The target is a ChrR-like cupin domain-containing protein from Roseobacteraceae.

Target sequence: MTILKTSCRSFLPMLIAVGLLAQPVSADSHVGNAAVALADAVFQPFGDTPIEIAVLNGNPQTGPSAVLLKFPPNFPGAMHTHTHGYHAVVISGGSKHWIAGQSEEDVPLQRPGDYWYQIGGEAHQDSFPTDVPTIIYVQFEGPLDVEPAE

Starting nanobody sequence: QLQLQESGPGLVKPSETLSLTCTVSGGSGPFLFESWGWIRQPPGKGLEWIGHINFTFTTKYNPSLENRVTISVDTSKNQFSLKLSSVTAADTAVYYCARFGIFWGRNRDFDYRGQGTLVTVSS

Structure prediction before any mutation:
Amino acid sequence: MTILKTSCRSFLPMLIAVGLLAQPVSADSHVGNAAVALADAVFQPFGDTPIEIAVLNGNPQTGPSAVLLKFPPNFPGAMHTHTHGYHAVVISGGSKHWIAGQSEEDVPLQRPGDYWYQIGGEAHQDSFPTDVPTIIYVQFEGPLDVEPAE
Amino acid sequence: QLQLQESGPGLVKPSETLSLTCTVSGGSGPFLFESWGWIRQPPGKGLEWIGHINFTFTTKYNPSLENRVTISVDTSKNQFSLKLSSVTAADTAVYYCARFGIFWGRNRDFDYRGQGTLVTVSS
Repeated sequence: MTILKTSCRSFLPMLIAVGLLAQPVSADSHVGNAAVALADAVFQPFGDTPIEIAVLNGNPQTGPSAVLLKFPPNFPGAMHTHTHGYHAVVISGGSKHWIAGQSEEDVPLQRPGDYWYQIGGEAHQDSFPTDVPTIIYVQFEGPLDVEPAE
Repeated sequence: QLQLQESGPGLVKPSETLSLTCTVSGGSGPFLFESWGWIRQPPGKGLEWIGHINFTFTTKYNPSLENRVTISVDTSKNQFSLKLSSVTAADTAVYYCARFGIFWGRNRDFDYRGQGTLVTVSS
């Protein structure tokens, strides 16, 4: 396995999918016009977790990006932070979102079409208490990091 | 199958810099969306998280050590490193490099680690 040798290659599929045939030759991917049918989204593992990610536009390692996150049924999540804020819309399934100081029981189940924004640096948790997978569209305002929080 | 191997000197003099390298090989994928870092176990004590570097190359350090710790990555060599400056006998420990899951969470657990290397701080 070539973890470090393939870290850049792990983004090659995303660059190819975003940069259609007319893409100028470049060492780096560029954020540009894009369209992706949901059925054609290419999900890959999100680290060593049961979560999957499909990058729709941009590069989550280096800058802003638009992604789909797919969660397994009844995924409890964990309290965490991101450095940058994000916009989110439920595509299918359902989710609960709360910040530190709230609890899962205090917040409503969000349904397809529902939107929320999460500021960067604030601890929050998401759970997905449905019997089907949940897909969330997320637009990160900068590089996508995740850090555990309390 | 993922393998992590610590390397570096096993003996460091007081006031000097402890320097370790972790070489990563095998495994099921690249450094995508994962965090990598260091833990240690002083004699007779539990595991202590030192710090980690995440997918976006942002570092987080244990507040008790942050003044003396630097973690960096060399992607061309499949390696990441630890430097701990101004060491004392209290820094004697078994040092492990580790992969931390994205939601390693409230338990602060790594999901994979190397075999460990003993570093003794002594004159």

All structures and binding effects described here are computed rather than measured.

## Variant 1

The starting nanobody, our first baseline, receives G29N, F31V and I102L. Of the old residues, only I102 steadily touches the target, at F46, T49 and V146. The binder is predicted to bind about as before, so the baseline stays. The pose shifts and N29 meets target I16, but L102 loses target V146; gains and losses may cancel.

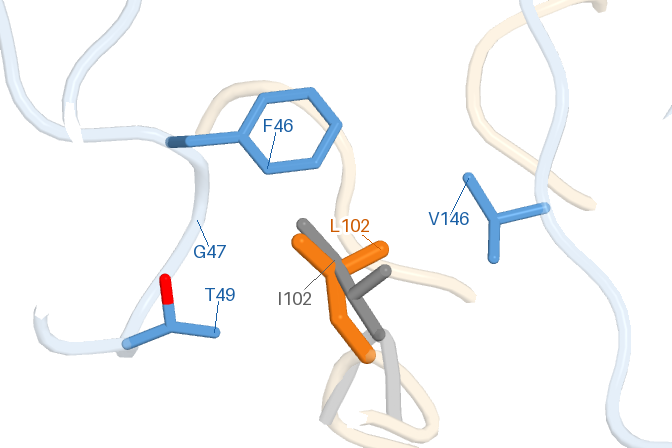
Binder edit I102L beside target F46, T49 and V146, with the old side chain gray, the new one orange and target residues blue. Here and below, any dashes link polar atoms that lie close in one sampled model; a bond that most other predictions lack is treated as absent in the text.

## Variant 2

G29N and I102L now accompany E34Q, which replaces a glutamate resting against target G47. With these edits introduced, predicted affinity holds roughly steady, and none is kept. Q34 still meets target G47, suggesting that this contact needs no negative charge.

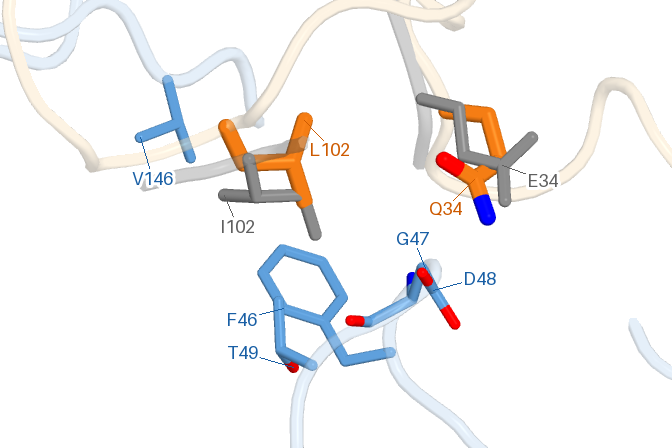
Binder edits I102L and E34Q near target F46, G47, T49 and V146.

## Variant 3

G26K changes a residue with no steady contact, while E34S shortens the side chain against target G47. Predicted affinity worsens, and the baseline stands. K26 finds no partner, and S34 only grazes target G47 in a shifted pose. Serine may be too short, though K26 could share responsibility.

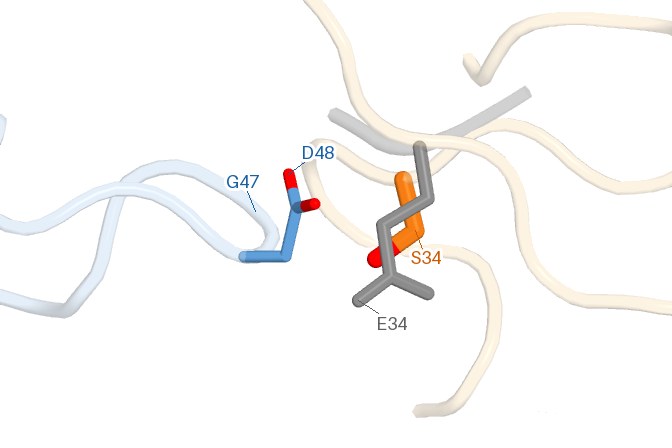
Binder edit E34S near target G47 and D48.

## Variant 4

H52A, F103T and R106Y come together. Binder H52 hydrogen-bonds to target E147, F103 nestles among target I51, A78, H80 and V146, and R106 has no steady partner. The binder is now expected to bind less readily, so the edits are dropped. None of the new residues holds a contact, probably because alanine and threonine cannot reach as far as the rings they replace.

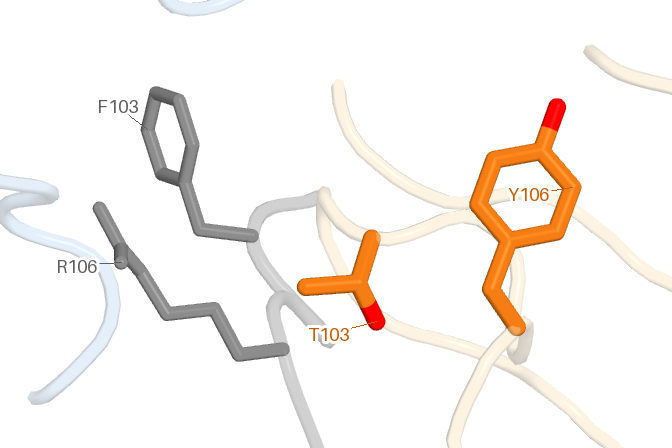
Binder edits F103T and R106Y, with the old binder laid onto the new pose.

## Variant 5

G26Q, N54Y and F103I alter a noncontacting glycine, an asparagine hydrogen-bonded to target E147, and the ring beside target H80. With these introduced, predicted affinity falls sharply, and the baseline stays. No reliable pose emerges, so contacts cannot explain the loss; tyrosine may be too bulky at binder position 54.

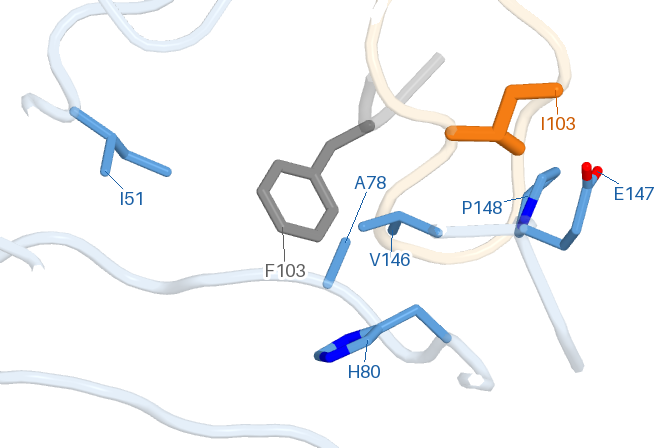
Binder edit F103I, laid onto the earlier design's pose, near target I51, A78, H80 and V146.

## Variant 6

Next come G29V, E34K and W104G. Binder G29 lacks a steady contact, E34 meets target G47, and W104 lies against target P148. Predicted affinity worsens greatly, and the edits are discarded. The binder cannot be placed with confidence, leaving the cause unresolved.

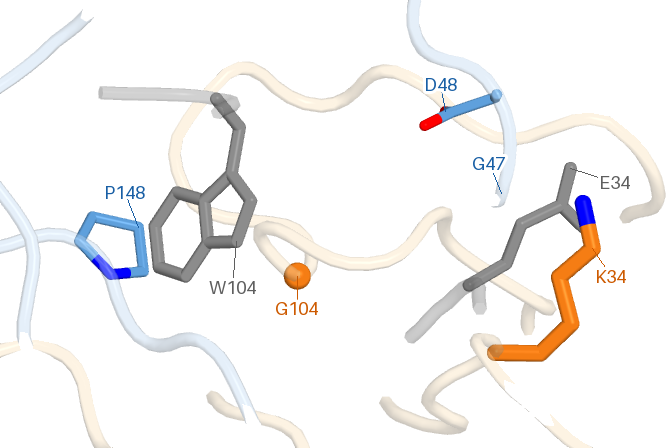
Binder edits E34K and W104G with target G47, D48 and P148.

## Variant 7

T56S removes a methyl group from a residue touching target Q61, P143, L144 and D145, while G101L enlarges one with no steady contact. The binder is now predicted to bind more readily and becomes the baseline. In a shifted pose, S56 and N54 hydrogen-bond to the target backbone at L144 and V146 respectively, and L101 brushes target P148. The smaller serine may let CDR2 settle against that backbone, although neither edit is tested alone.

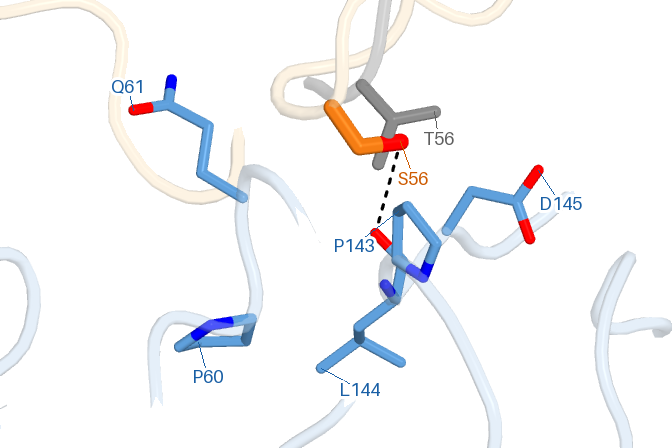
Binder edit T56S beside target Q61, P143, L144 and D145.

## Variant 8

F33L, N54W and K60H all alter contacting residues. Binder F33 covers target Q44, F46, I53 and P60, N54 engages target D145 and V146, and K60 touches target E147. With these edits, modelled affinity drops steeply, and the baseline is unchanged. No dependable pose remains to explain why, but tryptophan could crowd the asparagine's site.

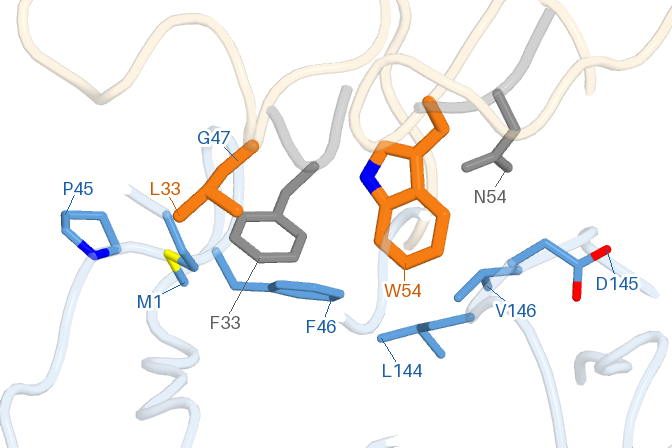
Binder edits F33L and N54W with target F46, G47, D145 and V146.

## Variant 9

The edits are F55L, T58N and W104S. Binder F55 lies against target F46, L144 and D145, T58 grazes target T83 and D145, and W104 now rests on target P50 and F75. Expected affinity worsens markedly, so none is retained. L55 trades target L144 for V146, N58 only skims target D145, and S104 only skims target P148. Lost aromatic packing is a plausible cause.

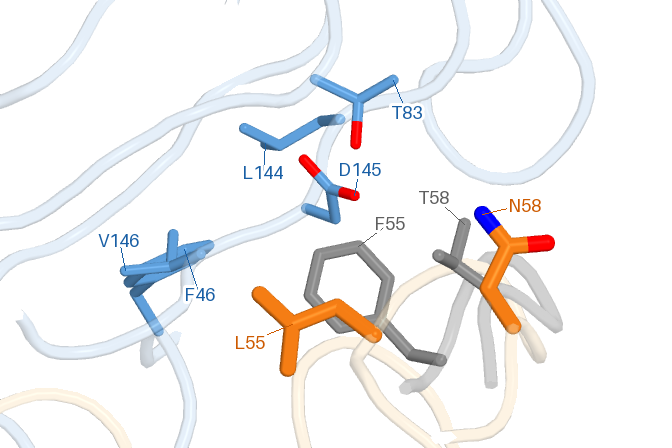
Binder edits F55L and T58N near target F46, T83, L144 and D145.

## Variant 10

F103L replaces the ring contacting target I51, F75, G77, A78 and H80, and G105P replaces a glycine grazing target P148. The binder is now predicted to bind less readily, and the baseline holds. L103 still packs, against target T49, H80 and V146, but binder N54 loses its hydrogen bond to target V146. Either the lost ring or proline's stiffening of CDR3 could be responsible.

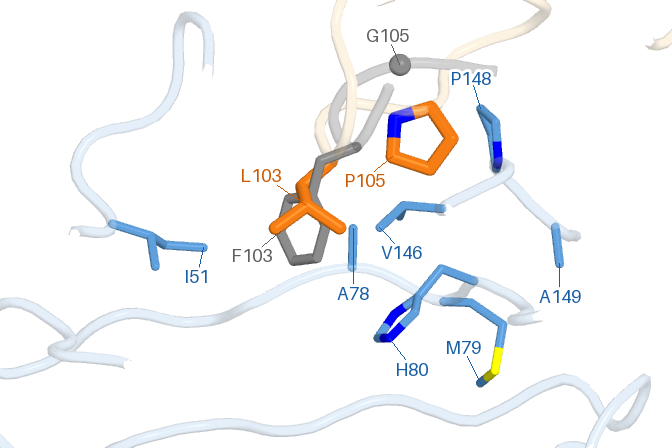
Binder edits F103L and G105P near target I51, H80, V146 and P148.

## Variant 11

S56Y enlarges the serine that touches target Q61 and bonds to target L144. It comes with N107L, at a residue lightly touching target E147, P148 and E150. With both introduced, predicted affinity falls sharply, and neither is kept. The pose is too uncertain to interpret, though tyrosine may not fit where serine sits.

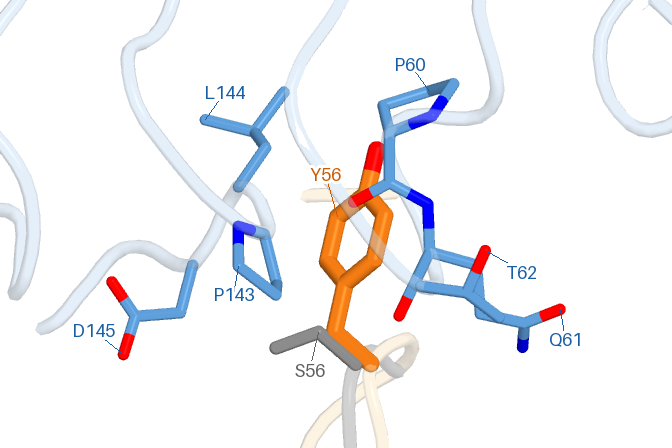
Binder edit S56Y, laid onto the earlier design's pose, near target Q61, P143 and L144.

## Variant 12

L32Q and T58Y join F103L. Binder L32 has no steady contact, T58 just reaches target T83 and D145, and F103 occupies the patch around target H80. Predicted affinity improves, making this the baseline. The pose shifts, and Y58 lies against target T83, P143 and D145 while hydrogen-bonding to target H84. L103 stays beside target H80, and Q32 brushes target G47. Tyrosine's longer reach probably contributes, but its effect is not isolated.

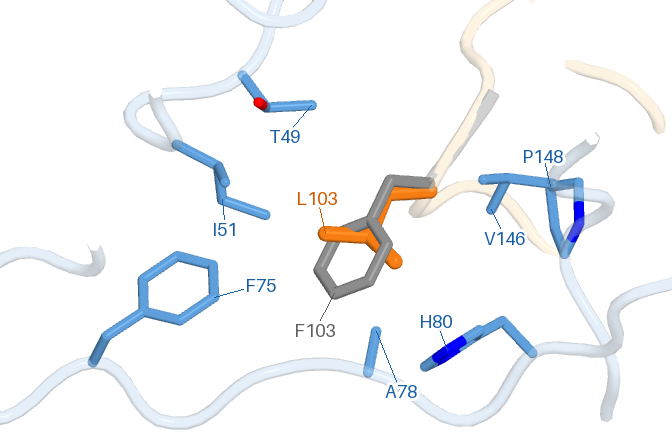
Binder edit F103L among target T49, F75, A78 and H80.

## Variant 13

E34Q, N54S and W104G follow. Binder E34 grazes target G47, N54 now hydrogen-bonds to target D145, and W104 covers target T49, P50 and F75. The binder is now expected to bind far less readily, so the baseline stays. Q34 rests on target G47, but S54 loses the hydrogen bond and G104 loses the tryptophan's packing. Giving up both together may be too costly.

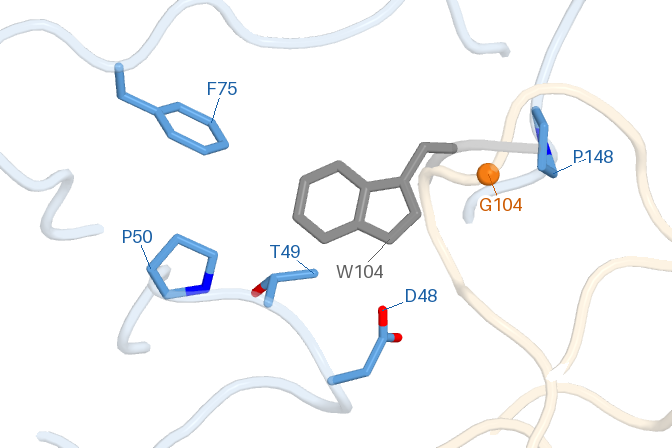
Binder edit W104G near target T49, P50, F75 and P148.

## Variant 14

S35K and G105R accompany W104G, which again removes the ring from target T49, P50 and F75. Binder S35 has no steady partner, and G105 skims target P148. With these introduced, predicted affinity rises, and the variant becomes the baseline. In a shifted pose, K35 forms a salt bridge with target E147 and a hydrogen bond to the backbone of target V146. G104 and R105 touch the target only lightly. Added positive charge likely suits this acidic stretch, and the tryptophan appears dispensable in this combination.

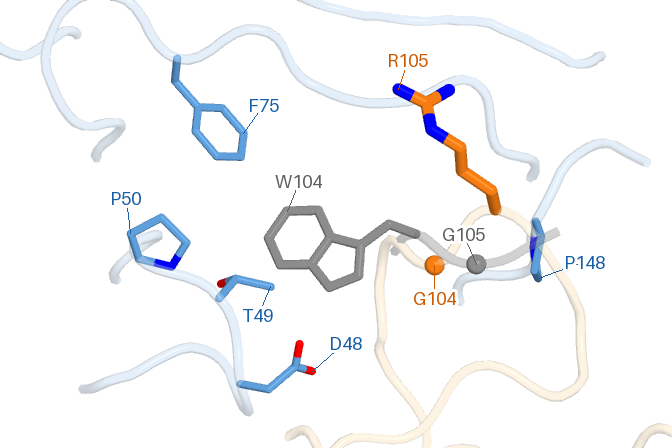
Binder edits W104G and G105R near target T49, P50, F75 and P148.

## Variant 15

Y58F removes the hydroxyl from the residue bonded to target H84. R105T replaces an arginine grazing target P148 and E150, and N107D alters a residue with a backbone hydrogen bond to target E150. Computed affinity worsens, and the edits are dropped. F58 retains its other packing but loses target H84, while D107 sits near the like-charged target E147. Both the missing bond and charge repulsion may contribute.

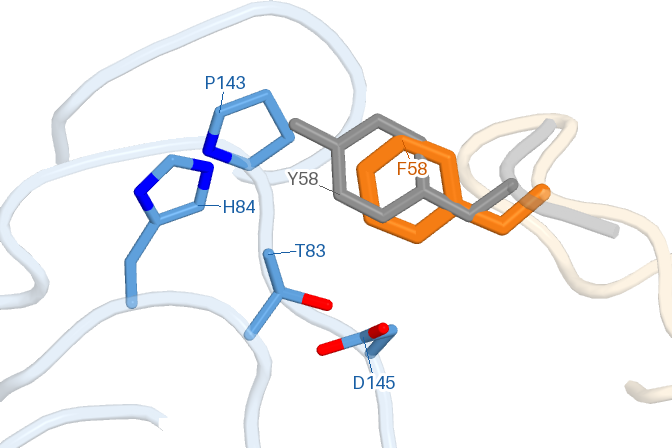
Binder edit Y58F beside target T83, H84, P143 and D145.

## Variant 16

E34D, N54Q and S56I are combined. Binder E34 brushes target G47, N54 engages target D145, V146 and E147, and S56 touches target Q61 and P143 while bonding to L144. The binder is now predicted to bind far less readily, and the baseline remains. Q54 preserves the asparagine's contacts, but I56 keeps only target Q61, and binder H52 and F55 lose hydrogen bonds as the pose shifts. The larger side chains may displace CDR2.

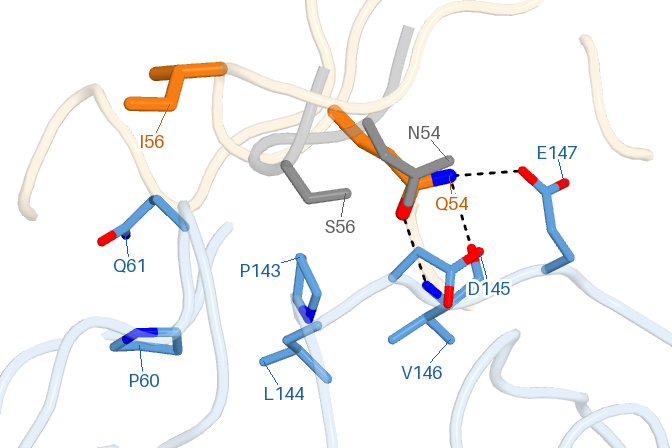
Binder edits N54Q and S56I near target Q61, P143, L144 and E147.

## What the target favors

Variant 14 is the best design overall, with predicted binding far better than the start. It carries L32Q, S35K, T56S, T58Y, G101L, F103L, W104G and G105R.

Final sequence: QLQLQESGPGLVKPSETLSLTCTVSGGSGPFQFEKWGWIRQPPGKGLEWIGHINFSFYTKYNPSLENRVTISVDTSKNQFSLKLSSVTAADTAVYYCARFLILGRRNRDFDYRGQGTLVTVSS

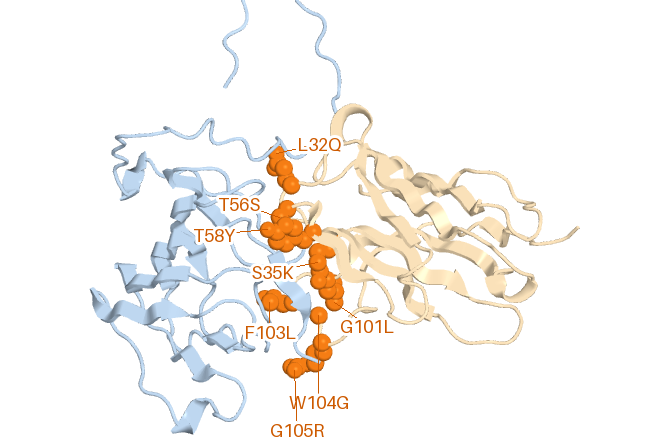
The final complex, with the target pale blue, the binder pale orange and side chains that differ from the start as orange spheres.

The predictions favor polar partners along target L144 to E147: a positive lysine at binder position 35, histidine at 52, asparagine at 54 and a small serine at 56. Beside these, they favor a tyrosine at binder position 58, which both packs and hydrogen-bonds to target H84.

Nonpolar side chains carry much of the remaining modelled interface. The binder's aromatic F33 and F55 and aliphatic I102 gather around target F46, while leucine or phenylalanine at binder position 103 covers target H80. Tryptophan at 104 can be given up, at least alongside K35 and R105.

Because every variant combines edits, the cautions are inferences. The predictions disfavor replacing binder N54, adding bulk at 56, shrinking 52 and 103 to small residues, and bringing negative charge near target E147.